Reading a nanobody interface with CutA

The starting design is a nanobody that sits against helices and loops of the bacterial divalent-cation tolerance protein CutA, using all three CDRs and part of its framework. Every structure and binding effect here is inferred by computation, and none has been measured.

Target sequence: MKEAGAFRVVLVTAGSEDEASKIARSLVEERLAACVNIVPGVRSIYRWQGAVEDESEVLLLIKASADSLEDLEKRVRALHSYEVPEILALPIDRGSEAYLAWLGENLGGEGG

Starting nanobody: EVQLVESGGGLVQAGGSLRLSCVASGITLGNGRMAWYRQPPGNERDWVATIIADIASYADSVKGRFTVSRDNAKNTLYLQMNSLEPEDTATYYCWDASNKIWGQGTLVTVSS

The predicted pose of the binder on its target:
């Protein structure tokens, strides 16, 4: 396991799998993310306009680098239907060397 | 003020080796993403190698021959190029993703 503090997992919630797929595809094609996992079946409970809501959503687990977070956020906001989407970045403490190298290849690889 | 300056290019015979340096000034290199690109004469700029923290990634055309490394004490990014081929002839640029800056480039010419 190697130190991975320059990598991030970015959590984004979307209202549908179609929206999540659109966001994920754009991020990978533009090399803002190396990989995005799309996790359906997320149940979101939150307060909104004085009421507690209970909604079915989709979670994106986005693998990226710390230096790209501003551009990644801008792109997610441009594609997301929510006015205030959930976008949270978590540092990766450690990762397997081969996987981290693969992430790096796909963030700064072909196409530059 | 903020600059990346490459050096170490030159004329070398096929099979030879060169070590390129990229010295940063006006910024302190950390564990952020940096990369080497090259532009062959009359062609577009191609990705060569990336380093994120201690994790290196390489284009297929240079794997096993080139090694990227970083020495933060000297504020310098390196590219060790071994087993050079005429197809490696290009101007080599370093790039710092965090500050989105390019160096001026250093020319490498590999003669047959």
């Amino acid at each position: 396991m190697k130190e991975a503090g320059a990598f991030r997992v970015v959590l984004v919630t979307a209202g549908s799998e179609d929206e999540a797929s659109k966001i994920a595809r754009s991020l990978v094609e533009e090399r803002l993310a190396a990989c995005v996992n799309i996790v359906p079946g997320v149940r979101s409970i939150y307060r909104w306009q004085g009421a507690v809501e209970d909604e079915s959503e989709v979670l994106l687990l986005i693998k990226a680098s710390a230096d790209s977070l501003e551009d990644l956020e801008k792109r997610v906001r441009a594609l997301h239907s929510y006015e205030v989407p959930e976008i949270l970045a978590l540092p990766i403490d450690r990762g397997s060397e081969a996987y981290l190298a693969w992430l790096g290849e796909n963030l700064g690889g072909e196409g530059g | 003020e903020v600059q990346l300056v490459e050096s170490g290019g030159g004329l070398v015979q096929a099979g030879g080796s060169l070590r390129l340096s990229c010295v940063a000034s006006g910024i302190t290199l950390g564990n952020g993403r940096m990369a080497w690109y090259r532009q062959p004469p009359g062609n577009e700029r191609d990705w060569v190698a990336t380093i994120i923290a201690d994790i290196a990634s390489y284009a297929d055309s240079v794997k096993g021959r080139f090694t990227v490394s970083r020495d933060n004490a000297k504020n310098t990014l390196y590219l060790q190029m071994n087993s050079l081929e005429p197809e490696d002839t290009a101007t080599y640029y370093c790039w710092d993703a965090s500050n989105k800056i390019w160096g001026q480039g250093t020319l490498v010419t590999v003669s047959s």

Numbering runs sequentially along each chain and follows no antibody scheme. In CDR1, binder R33 forms a salt bridge with target D67 and a hydrogen bond to the backbone of target L107. In CDR2, I52 rests on target A6 and F7, I55 on target K2, F7, L100 and A101, and S57 against the target helix carrying G104 and E105. Framework W47 and K63 also meet target E105. In CDR3, A97 touches target D67, and K100 pairs with target D71.

What happens if the binder takes an acid in CDR2, with S57D?

Prediction: Computed binding is weaker, so the starting design remains the incumbent, the best so far. Serine hydrogen-bonds to the backbone of target A101 and E105, while the mutant cannot be placed reliably. Aspartate lacks the hydroxyl donor and would probably be repelled by target E105.

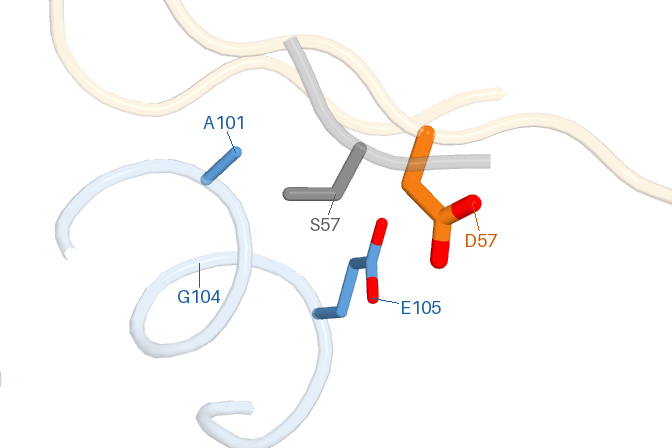
S57D near target A101, G104 and E105, with the old side chain gray, the new one orange and target residues blue. Only one of the repeated predictions is pictured each time, with dashes for its possible hydrogen bonds; only those that persist from model to model count as bonds in the text.

How does the same substitution fare in CDR3, as S98D?

Prediction: Modelled binding is about the same, and the incumbent stays. Serine only grazes target D67, and aspartate puts a like charge nearby. Elsewhere, binder W95 gains contact with target E110, and binder D60 is no longer close to target E105, so these effects may cancel.

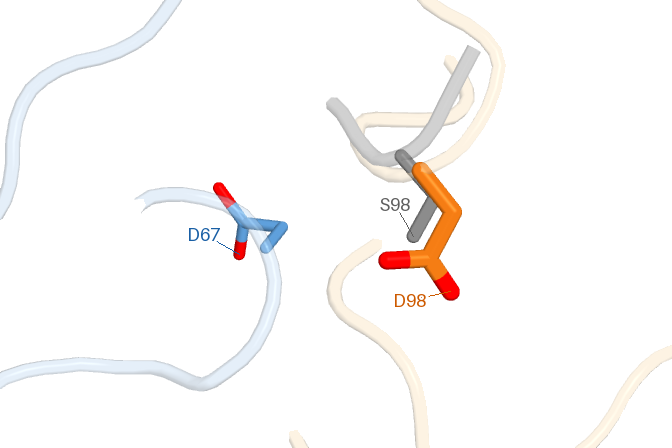
S98D beside target D67.

What if one alanine shrinks and another grows, in A56G/A97Y?

Prediction: The pair weakens predicted binding. Binder A56 hardly reaches target A101, whereas A97 lies against target D67. No dependable arrangement emerges for the mutant. Glycine might loosen CDR2, or tyrosine might crowd the interface.

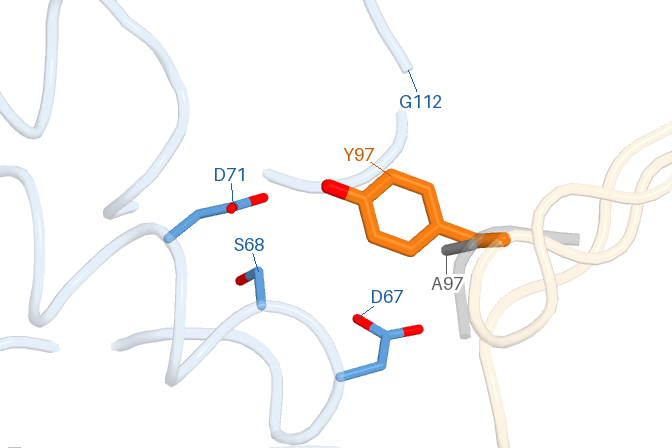
A97Y with target D67, S68 and D71.

What do two tyrosines in CDR2 do, in T50Y/I52Y?

Prediction: Weaker binding is expected. Binder T50 makes marginal contact with target G104, and I52 covers the nonpolar target residues A6 and F7. Two large rings may not fit here, though the mutant's position is uncertain and neither change can be blamed alone.

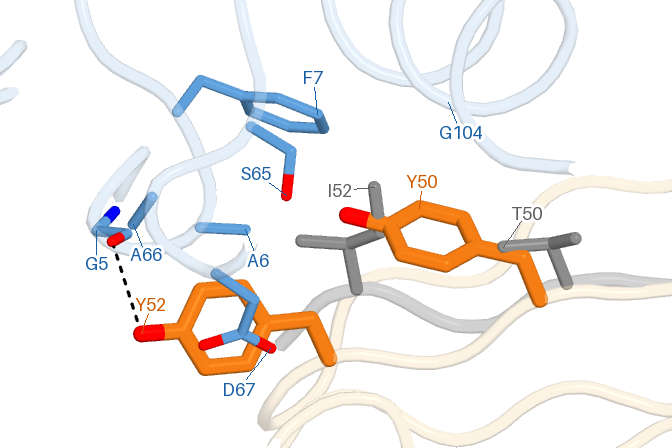
T50Y/I52Y with target A6, F7, D67 and G104.

And a smaller side chain at position 50, with T50A?

Prediction: Predicted binding is again weaker. Threonine's slight contact with target G104 does not explain this, and the mutant gives no trustworthy geometry. Its branched side chain may help support the binder's own strand.

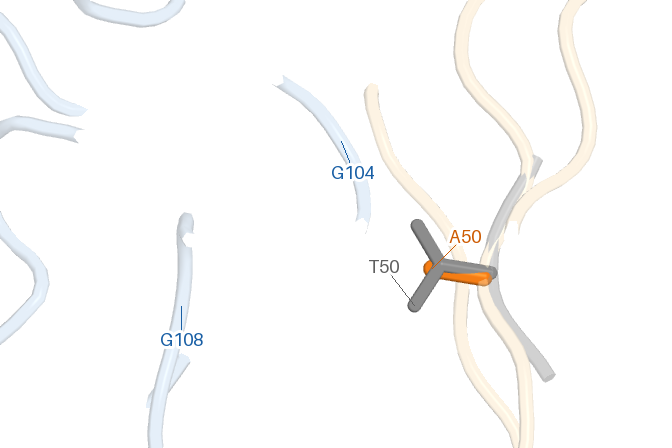
T50A near target G104 and G108.

How does a positive charge at position 57 behave, with S57R?

Prediction: The mutant is predicted to bind more weakly. Arginine could in principle pair with target E105, but no clear binding mode replaces serine's close fit against the helix. Since both charges lose here, small size and a hydroxyl probably matter more.

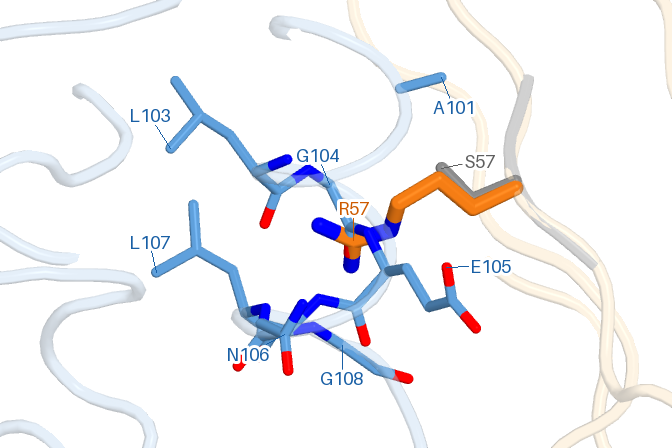
S57R laid onto the earlier design's pose, with target A101, G104 and E105.

What follows from changing CDR1 and CDR2 together, in R33P/I52V?

Prediction: Computed binding weakens. Proline cannot reproduce arginine's salt bridge to target D67 or its hydrogen bond to target L107, and valine offers target A6 and F7 less surface than isoleucine. Either could explain why the mutant finds no settled position.

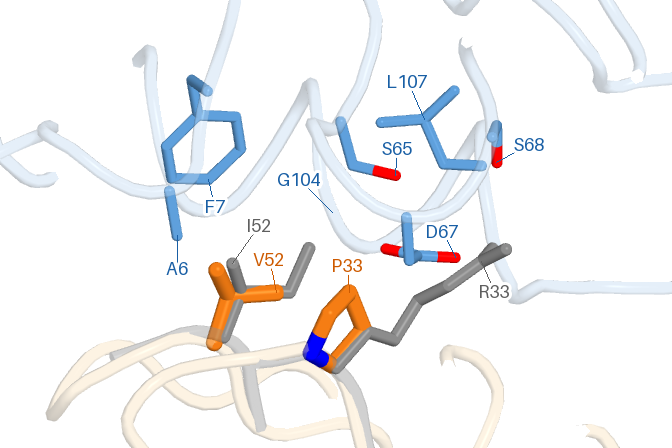
R33P/I52V laid onto the earlier pose, with target A6, F7, D67 and L107.

What about replacing two alanines with an acid and a ring, in A53D/A97F?

Prediction: Modelled binding is weaker here too. Binder A53 just brushes target A6, A97 meets target D67, and the mutant's placement is unresolved. Both mutants with an aromatic residue at 97 lose, suggesting limited room, although each carries a second change.

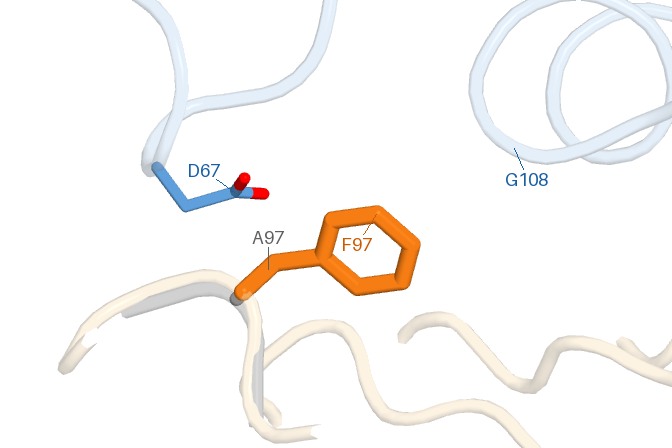
A97F laid onto the earlier pose, with target D67 and G108.

How does one hydrophobic residue compare with another, in I55M?

Prediction: Methionine gives weaker predicted binding. Isoleucine nestles among target K2, F7, L100 and A101, and the mutant has no convincing fit. This patch may prefer a compact, branched side chain to a flexible one.

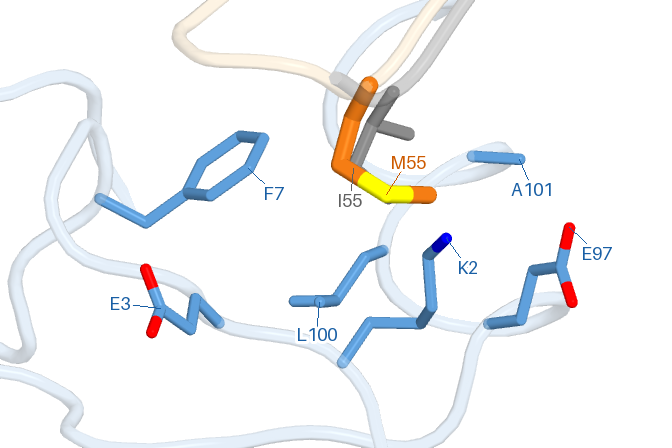
I55M among target K2, F7, L100 and A101.

What do two changes at the rim do, in N31I/S98N?

Prediction: Predicted binding is stronger, and this mutant becomes the incumbent. Where asparagine only skimmed target A6, binder I31 lies against target G5 and A6. Binder N98, like serine, scarcely meets target D67. Elsewhere, binder W95 gains contact with target E110, while target E105 loses both its backbone hydrogen bond with binder S57 and its unfavorable closeness to binder D60. The gain cannot be assigned to either change alone.

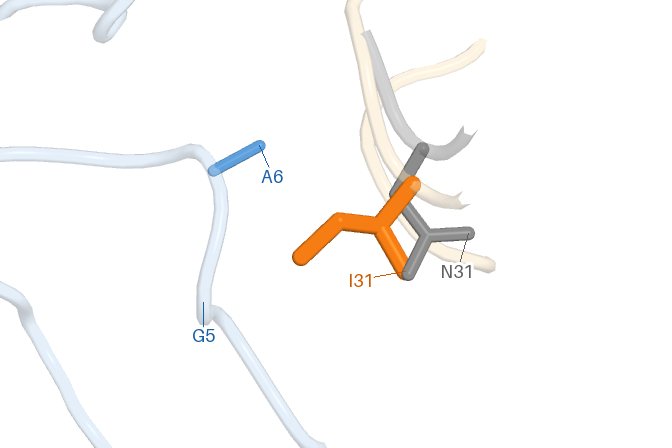
N31I beside target G5 and A6.

On this incumbent, what is the effect of R33Y?

Prediction: Binding is computed to be far weaker. Arginine now hydrogen-bonds to the backbone of both target L107 and G108 while pairing with target D67. Tyrosine has neither the charge nor the multiple donors, and the mutant cannot be positioned with confidence. This single change points to binder R33 as an anchor.

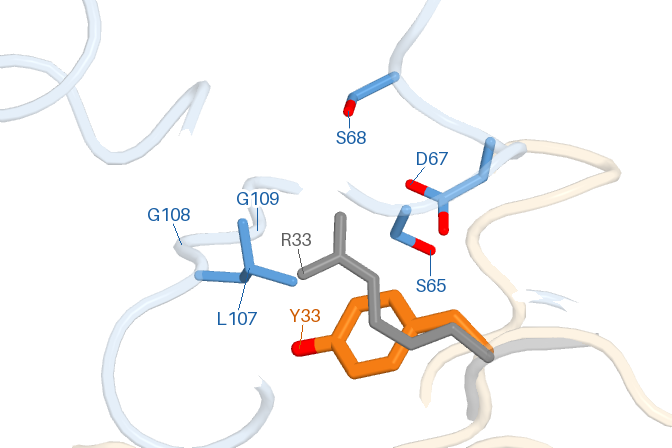
R33Y laid onto the earlier pose, with target D67, L107 and G108.

What if the neighboring glycine changes as well, in G32F/R33Y?

Prediction: Far weaker binding is again expected. Binder G32 has little contact with target A6, and adding a ring there restores no credible complex. Losing the arginine is probably enough to account for the drop.

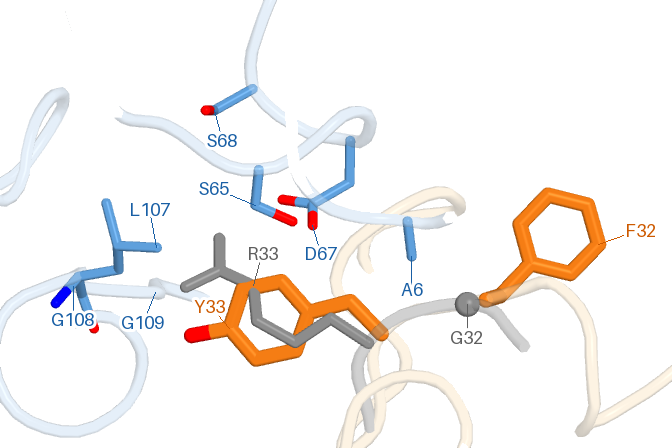
G32F/R33Y laid onto the earlier pose, with target A6, D67 and L107.

What does an amide do at position 53, with A53N?

Prediction: It makes modelled binding stronger, and the change is carried forward. Alanine only grazes target E3 and A6. Asparagine fits against target E3, A4 and A6 and hydrogen-bonds to the backbone of target G5 and A6. Loops often leave backbone groups free for such bonds, which plausibly outweigh a lost contact between binder W102 and target G111.

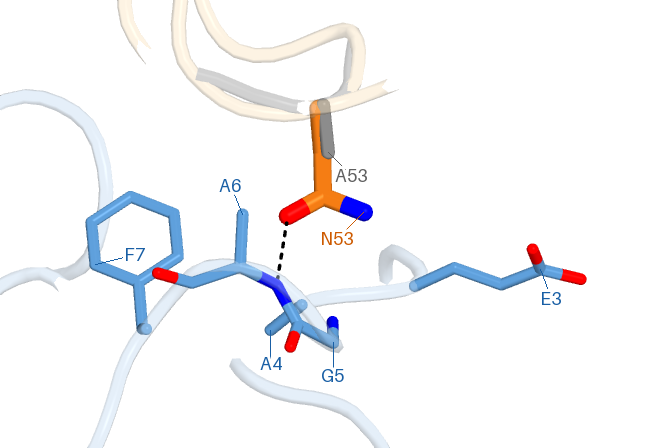
A53N with target E3, A4, G5 and A6.

How does the binder respond to R33L/A97P?

Prediction: Its predicted binding is much weaker. Both original residues touch target D67, and leucine can make none of arginine's polar bonds. Proline may also distort CDR3, but the two effects cannot be separated, and no reliable structure of the complex emerges.

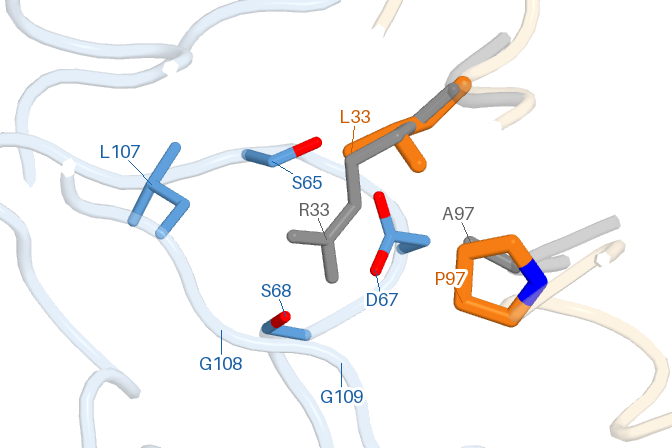
R33L/A97P laid onto the earlier pose, with target D67, L107 and G108.

What happens when position 31 returns to asparagine, with I31N?

Prediction: Computed binding grows stronger, making this the incumbent. Isoleucine rests on target G5 and A6, which asparagine hardly reaches, so the contacts do not explain the gain. Perhaps isoleucine is unnecessary once binder N53 holds that loop, or perhaps it never drove the earlier improvement.

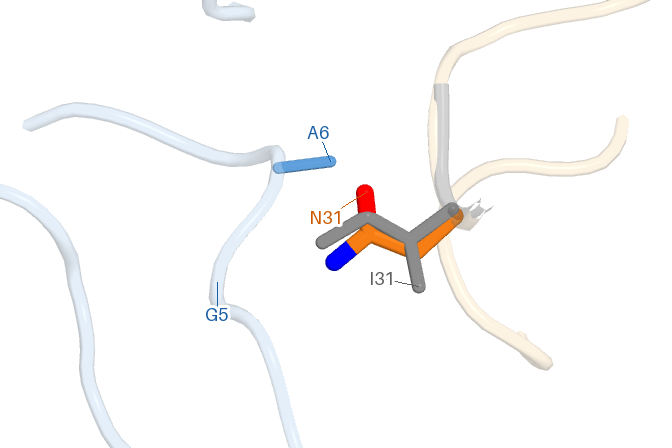
I31N beside target G5 and A6.

What comes of a leucine and a glutamine in CDR1, in N31L/R33Q?

Prediction: This mutant is expected to bind far more weakly. Binder N31 has little contact to lose, whereas R33 ties together target D67, L107 and G108. The mutant's orientation is uncertain. Glutamine is shorter than arginine and uncharged, a likely cause, though leucine may contribute.

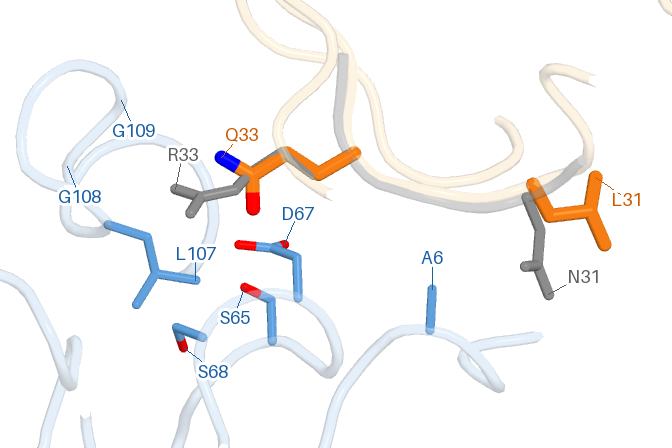
N31L/R33Q laid onto the earlier pose, with target A6, D67, L107 and G108.

The best design overall is the starting nanobody with A53N/S98N. Its predicted binding is far stronger than at the start, and its interface is modelled with moderate confidence.

Final nanobody: EVQLVESGGGLVQAGGSLRLSCVASGITLGNGRMAWYRQPPGNERDWVATIINDIASYADSVKGRFTVSRDNAKNTLYLQMNSLEPEDTATYYCWDANNKIWGQGTLVTVSS

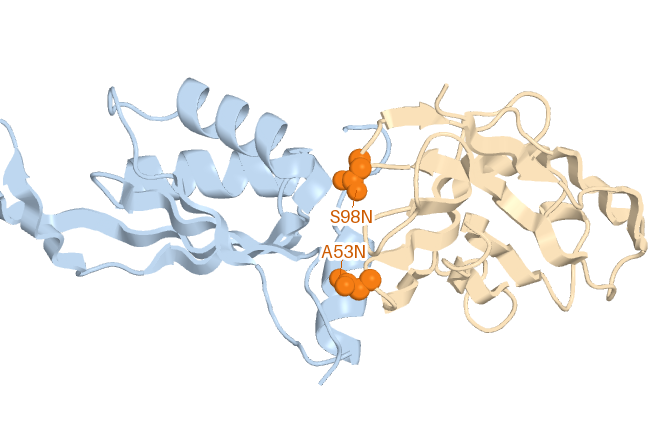
The whole final complex, with the target pale blue, the binder pale orange and the side chains that differ from the start as orange spheres.

What, then, does CutA want from a binder? The predictions favor arginine at binder position 33, bridging target D67 and the backbone of target L107 and G108. In CDR2, they favor asparagine at 53 to bond with the target's N-terminal loop, branched isoleucine at 55 against target L100 and A101, small serine at 57 against the same helix, and threonine at 50. Isoleucine at 52, alanine at 97 and asparagine at 98 also appear suitable, although that evidence comes from paired changes.

Around this core, binder K63 and K100 pair with target E105 and D71, binder W47 rests on target E105, and binder Y37 and W95 engage target G109, all positions left untested. The predictions argue against replacing R33, putting either charge at 57, trimming 50 to alanine or using methionine at 55, and more tentatively against aromatic rings at 50, 52 and 97.